Designing a minibinder against a bacterial DUF6378 domain-containing protein

The target is a bacterial DUF6378 domain-containing protein: MNATDIATKAAELIGGDRAEQHGDKHKTFARIAAYWTVYLQNRPNPEAPISAVDVGFMMADLKKARAQAGLFNIDDFVDHIGYIACAGEIATRETKR

The starting minibinder is: MSKERKRLIKYLKRLKASLKDSKETAEYYKKNGLDNPDNDGNSFTKAMIIVLKIFIKRVEKKLQ

Every structure and every verdict on binding here comes from computation, with nothing measured.

What happens when the binder's loop takes the substitution P37G? Predicted affinity falls sharply, and the binder can no longer be placed reliably. Pro37 rests against target Lys25, and its backbone hydrogen-bonds to target Arg66. Glycine removes the ring and may leave this loop too flexible.

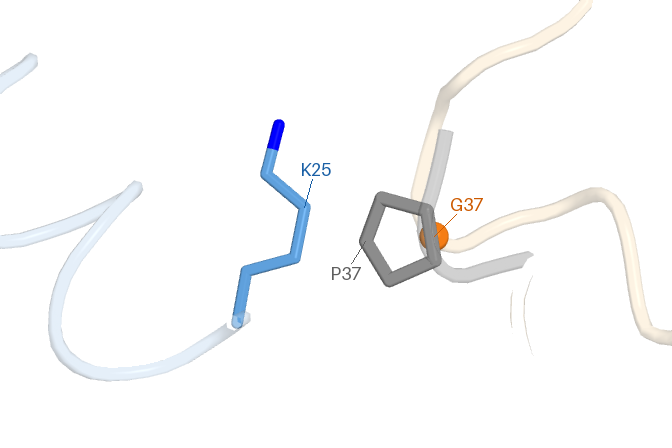
P37G on the earlier pose near target Lys25, with the old side chain gray, the new residue orange and target residues blue. Dashes in these pictures mark polar contacts in a single prediction; only those that persist from model to model count as bonds in the text.

What does K23L do in the binder's first helix? The modelled interaction gets weaker. Neither lysine nor leucine holds a steady contact with the target here, so the contacts leave the loss unexplained.

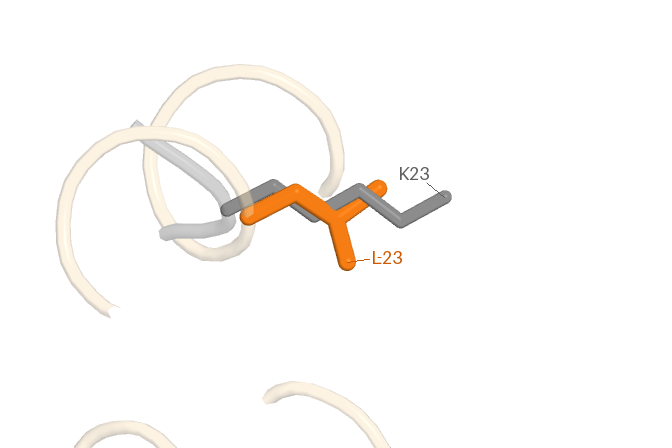
K23L, with no target residue near enough to draw.

How do F55L and R58Q in the second helix fare with Q64S at the tail? Predicted affinity drops a long way. Binder Phe55 lies against target Thr37 and Leu40, while the smaller leucine only grazes Leu40. Binder Gln58 keeps the hydrogen bond to target Gln41, and the tail makes no lasting contact. No one substitution can be blamed.

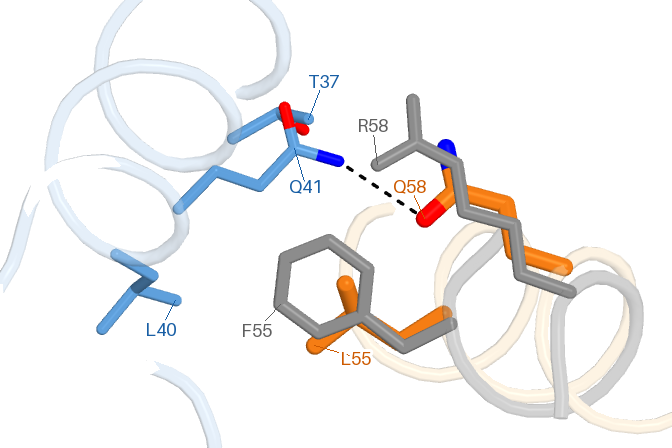
F55L and R58Q beside target Thr37, Leu40 and Gln41.

What about a charge in the loop, P37K? This weakens the modelled interaction. The binder sits differently, and lysine retains neither of proline's contacts with target Lys25 and Arg66. A positive charge may be unwelcome near those basic residues.

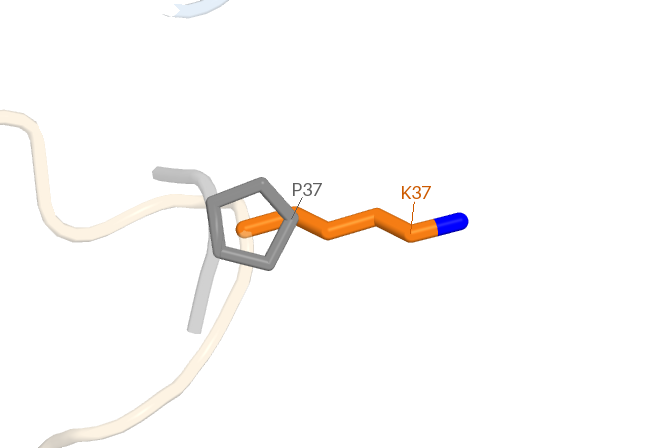
P37K, with the old binder laid onto the new pose.

Where do D35M in the loop and A47M and V51W in the second helix lead? To a steep fall in predicted affinity, with no dependable pose. Binder Asp35 has no steady partner, but Ala47 fits against target Ile32 and Trp36, and binder Val51 against target Ala33 and Trp36. Larger side chains plausibly crowd this patch.

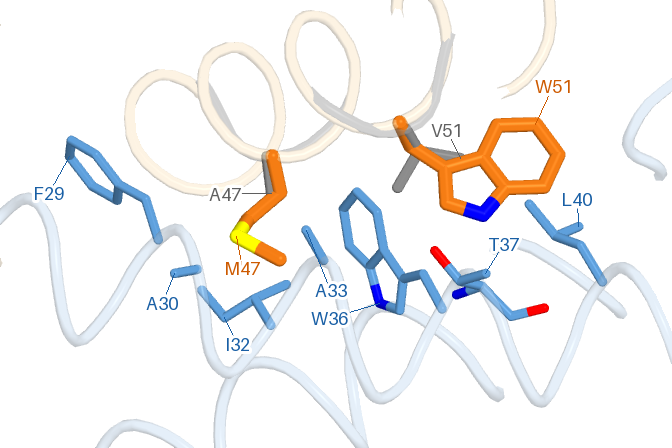
A47M and V51W on the earlier pose, near target Ile32, Ala33 and Trp36.

What follows from P37M, F44Q and K46Y together? Predicted affinity falls. Binder Met37 still touches target Lys25 but lacks the backbone bond to Arg66, and binder Tyr46 stays on target Phe29. Binder Gln44 meets target Trp36 and Met59 as phenylalanine does, though a polar amide probably suits that greasy surface less well.

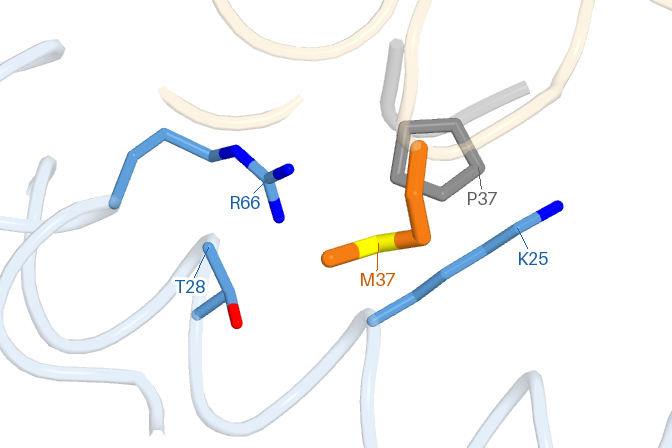
P37M beside target Lys25, Thr28 and Arg66.

How does the binder respond to D38T, I54E and R58V? Its modelled interaction becomes far weaker, and no reliable pose emerges. The substitutions remove binder Asp38, which forms a salt bridge with target Arg66, and binder Arg58, which hydrogen-bonds to target Gln41. They also put a charge where binder Ile54 brushes target Thr37. Any of these could contribute.

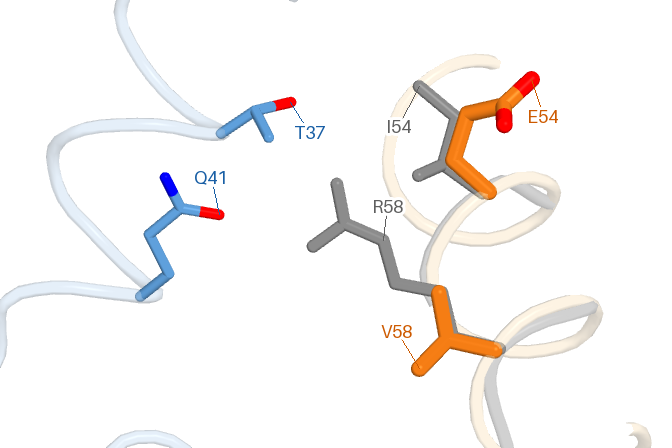
I54E and R58V on the earlier pose, near target Thr37 and Gln41.

What comes of K30E, K46M and F55L? Predicted affinity rises, and this replaces the starting sequence as the best design so far. Binder position 30 has no steady contact either way, and Leu55 trades phenylalanine's packing for a light touch on target Gln41. Binder Met46 covers target Phe29 as lysine does, but without a charge, which may suit the ring better. The round does not isolate that effect.

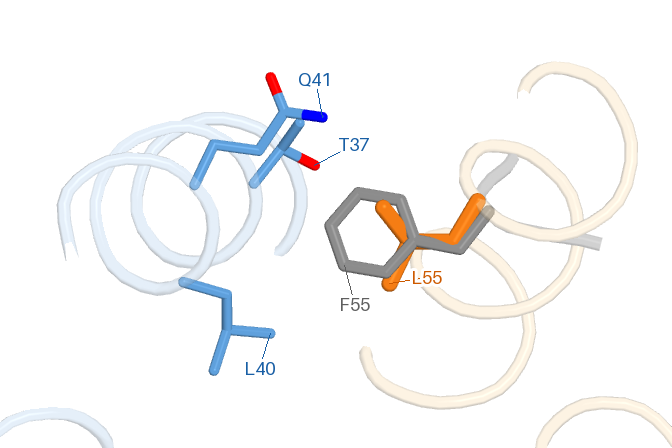
F55L beside target Thr37, Leu40 and Gln41.

With those three carried forward, what does V51L do? Predicted affinity hardly moves, so valine stays. Leucine keeps target Trp36 and exchanges Ala33 for Thr37 and Leu40, while binder Met48 loses target Ile50. The gains and losses may cancel.

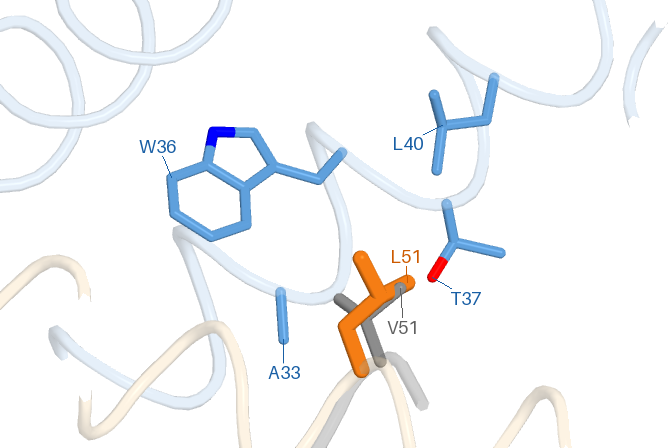
V51L among target Ala33, Trp36, Thr37 and Leu40.

What if S43D puts an acid early in the second helix? The modelled interaction weakens. Aspartate keeps serine's contact with target Phe29 and adds Leu62 and a salt bridge to Arg66; binder Lys23 and Ile50 also gain contacts. These additions do not explain a loss, though stripping water from the charge might cost more than they return.

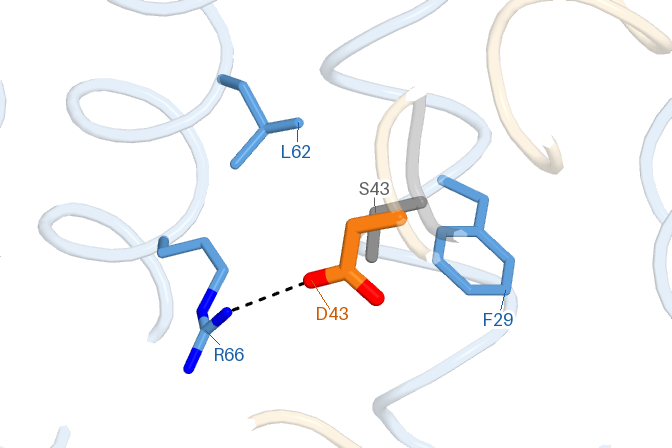
S43D beside target Phe29, Leu62 and Arg66.

And what of E30L, S43K and R58N? Predicted affinity plunges, leaving no trustworthy pose. Binder Glu30 has no steady partner, and Arg58 by now only skims target Thr37 and Gln41. A long, positive lysine replacing binder Ser43 could crowd target Phe29 or repel Arg66, although it is not tested alone.

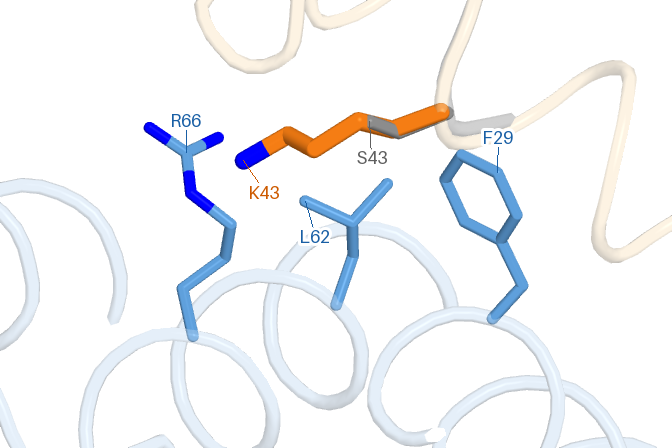
S43K on the earlier pose, near target Phe29, Leu62 and Arg66.

How does A26W in the first helix turn out? It lowers predicted affinity. Neither residue engages the target steadily, and binder Asp40 even gains a hydrogen bond to target Tyr83, so the contacts offer no clear reason.

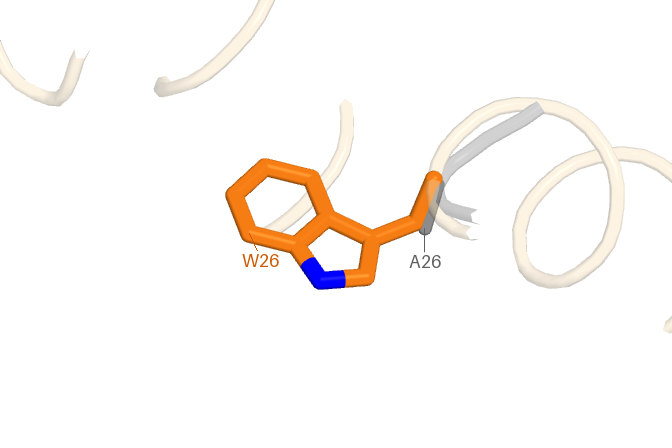
A26W, with the old binder laid onto the new pose.

What is the effect of L55K? The modelled interaction gets weaker. Lysine leans on target Leu40, whereas leucine just reaches Gln41, and binder Asp40 loses its packing against target Met59. That loss, or a charge beside a hydrophobic residue, may be responsible.

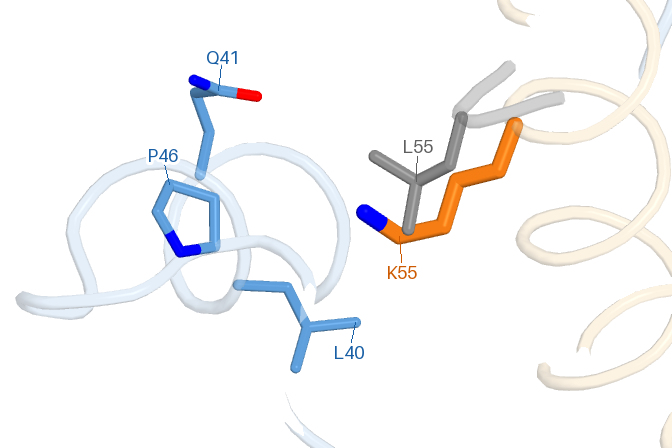
L55K beside target Leu40, Gln41 and Pro46.

What happens when V51T swaps a methyl group for a hydroxyl? The modelled interaction gets stronger, and Thr51 joins the best design so far. Valine sits against target Ala33 and Trp36, while threonine only brushes these, Thr37 and Leu40. It preserves valine's small, branched shape, but its lighter contacts do not explain the gain.

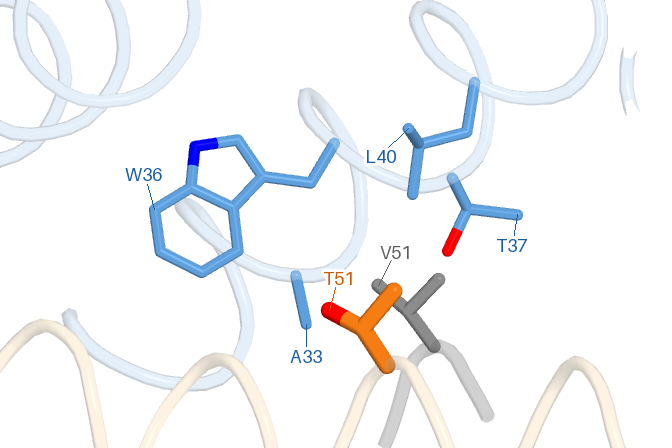
V51T among target Ala33, Trp36, Thr37 and Leu40.

What do K23L, P37G and K53E do to this design? Predicted affinity stays about level, and none is kept. Binder Leu23 now meets target Ile6 and Lys9, while binder Gly37 gives up target Lys25. Binder position 53 shifts its faint contacts from target Asn2 and Ala3 to Ala10 and Ile14. K23L and P37G each hurt the starting design, so their effects apparently depend on the surrounding sequence.

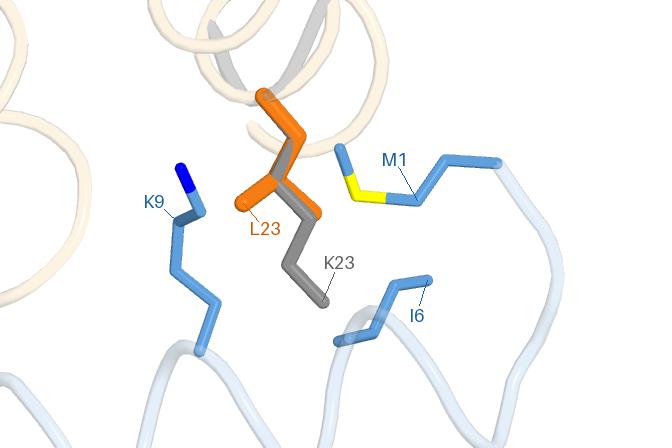
K23L near target Met1, Ile6 and Lys9, with the old binder laid onto the new pose.

How does T51N compare? Predicted affinity falls steeply, and the binder's placement becomes uncertain. Polarity alone is evidently not what suits the patch around target Ala33 and Trp36. Asparagine lacks threonine's branch next to the backbone, and its amide may find no hydrogen-bond partner there.

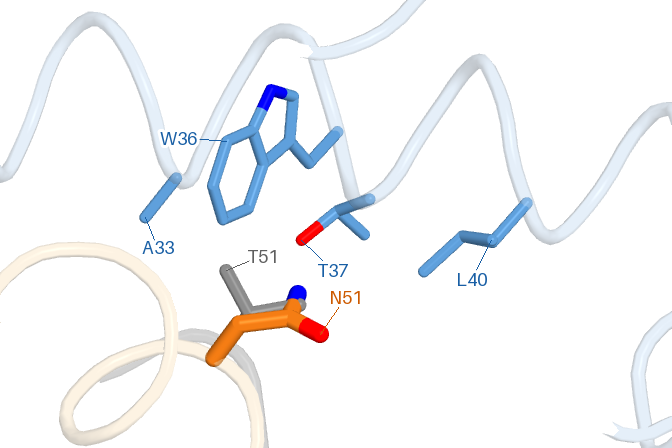
T51N among target Ala33, Trp36, Thr37 and Leu40.

What results from K23L, N42Y and S43A? A stronger modelled interaction, so all three enter the best design so far. Binder Leu23 has no steady contact, but Tyr42 lies against target Phe29, where asparagine had no regular partner. Binder Ala43 settles on the same ring, which serine only grazes in the preceding design. Binder Pro37 reaches it too, and the backbones of Pro37 and Asp38 gain hydrogen bonds to target Arg66. Enclosing the ring may steady the loop, though the credit belongs to the set.

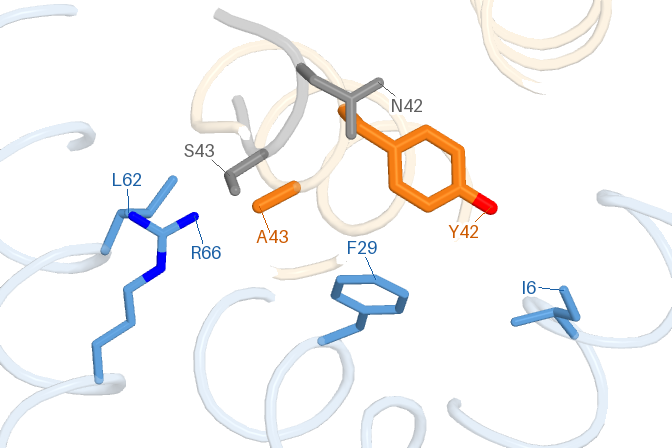
N42Y and S43A beside target Ile6, Phe29, Leu62 and Arg66.

What does V59T change, late in the second helix? Predicted affinity is essentially unchanged, and valine remains. Neither side chain holds a contact with the target, which fits the result.

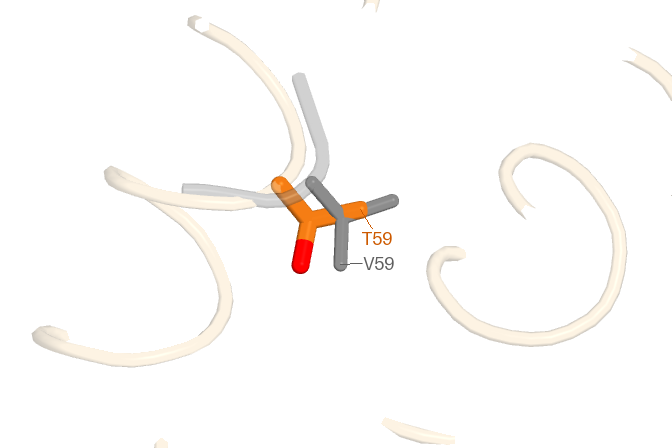
V59T, with no target residue near enough to draw.

How do Y42S, M48F and T51L work out? The modelled interaction is much weaker. Binder Phe48 adds target Met58 to methionine's partners, Trp36 and Ile50, and binder Leu51 presses on target Trp36, Thr37 and Leu40. Binder Asp40 and Phe44 gain contacts as well. However, binder positions 37, 42 and 43 all lose target Phe29, and binder Asp38 loses its backbone bond to target Arg66. Those losses probably outweigh the added packing.

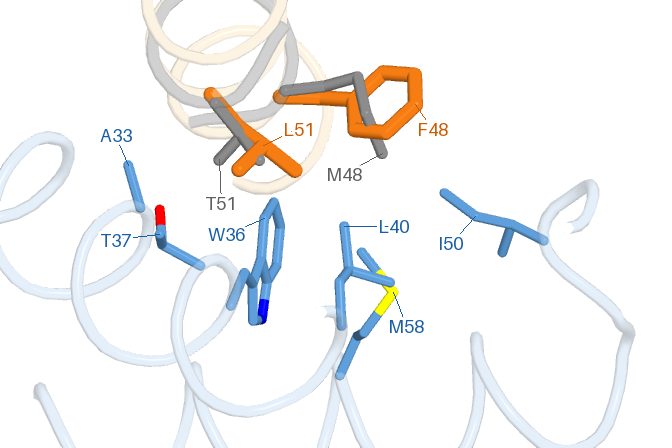
M48F and T51L near target Trp36, Thr37, Leu40, Ile50 and Met58.

The best design overall carries K23L, K30E, N42Y, S43A, K46M, V51T and F55L. Its interface is confidently modelled, and its predicted affinity is far above that of the start.

Its sequence is: MSKERKRLIKYLKRLKASLKDSLETAEYYEKNGLDNPDNDGYAFTMAMIITLKILIKRVEKKLQ

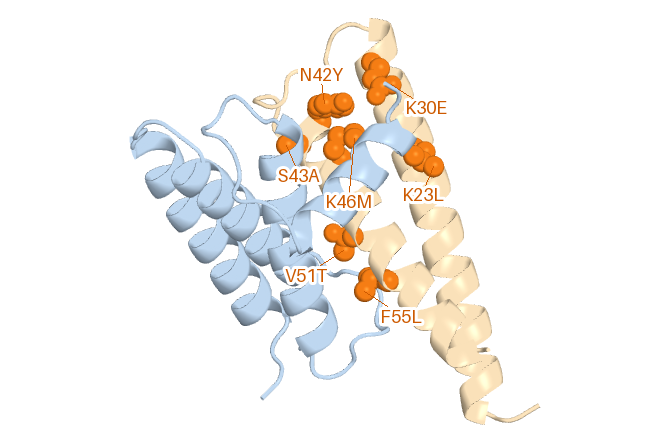
The final complex, with the target pale blue, the binder pale orange and side chains that differ from the start as orange spheres.

What, then, does this target want from a binder? The predictions favor a helix that surrounds target Phe29 with uncharged, largely nonpolar side chains: binder Tyr42, a small Ala43, Met46 and Ile50, helped by Pro37 in the loop. Beside them, hydrophobic binder Phe44, Ala47 and Met48 cover target Trp36. At binder position 51, small, branched threonine does best of the residues tried.

Polar contacts border this core in the model. Binder Asp40 forms salt bridges with target Lys63 and Arg66, and the loop backbone also bonds to Arg66. From the first helix, binder Arg7, Tyr11 and Arg14 hold target Glu47, although neither they nor Asp40 are varied in these rounds.

The predictions argue against a charge at binder position 43, lysine at 37 or 55, asparagine at 51 and, less certainly, extra bulk at 47 and 51 together. They favor preserving the packing around target Phe29 over simply adding contacts elsewhere.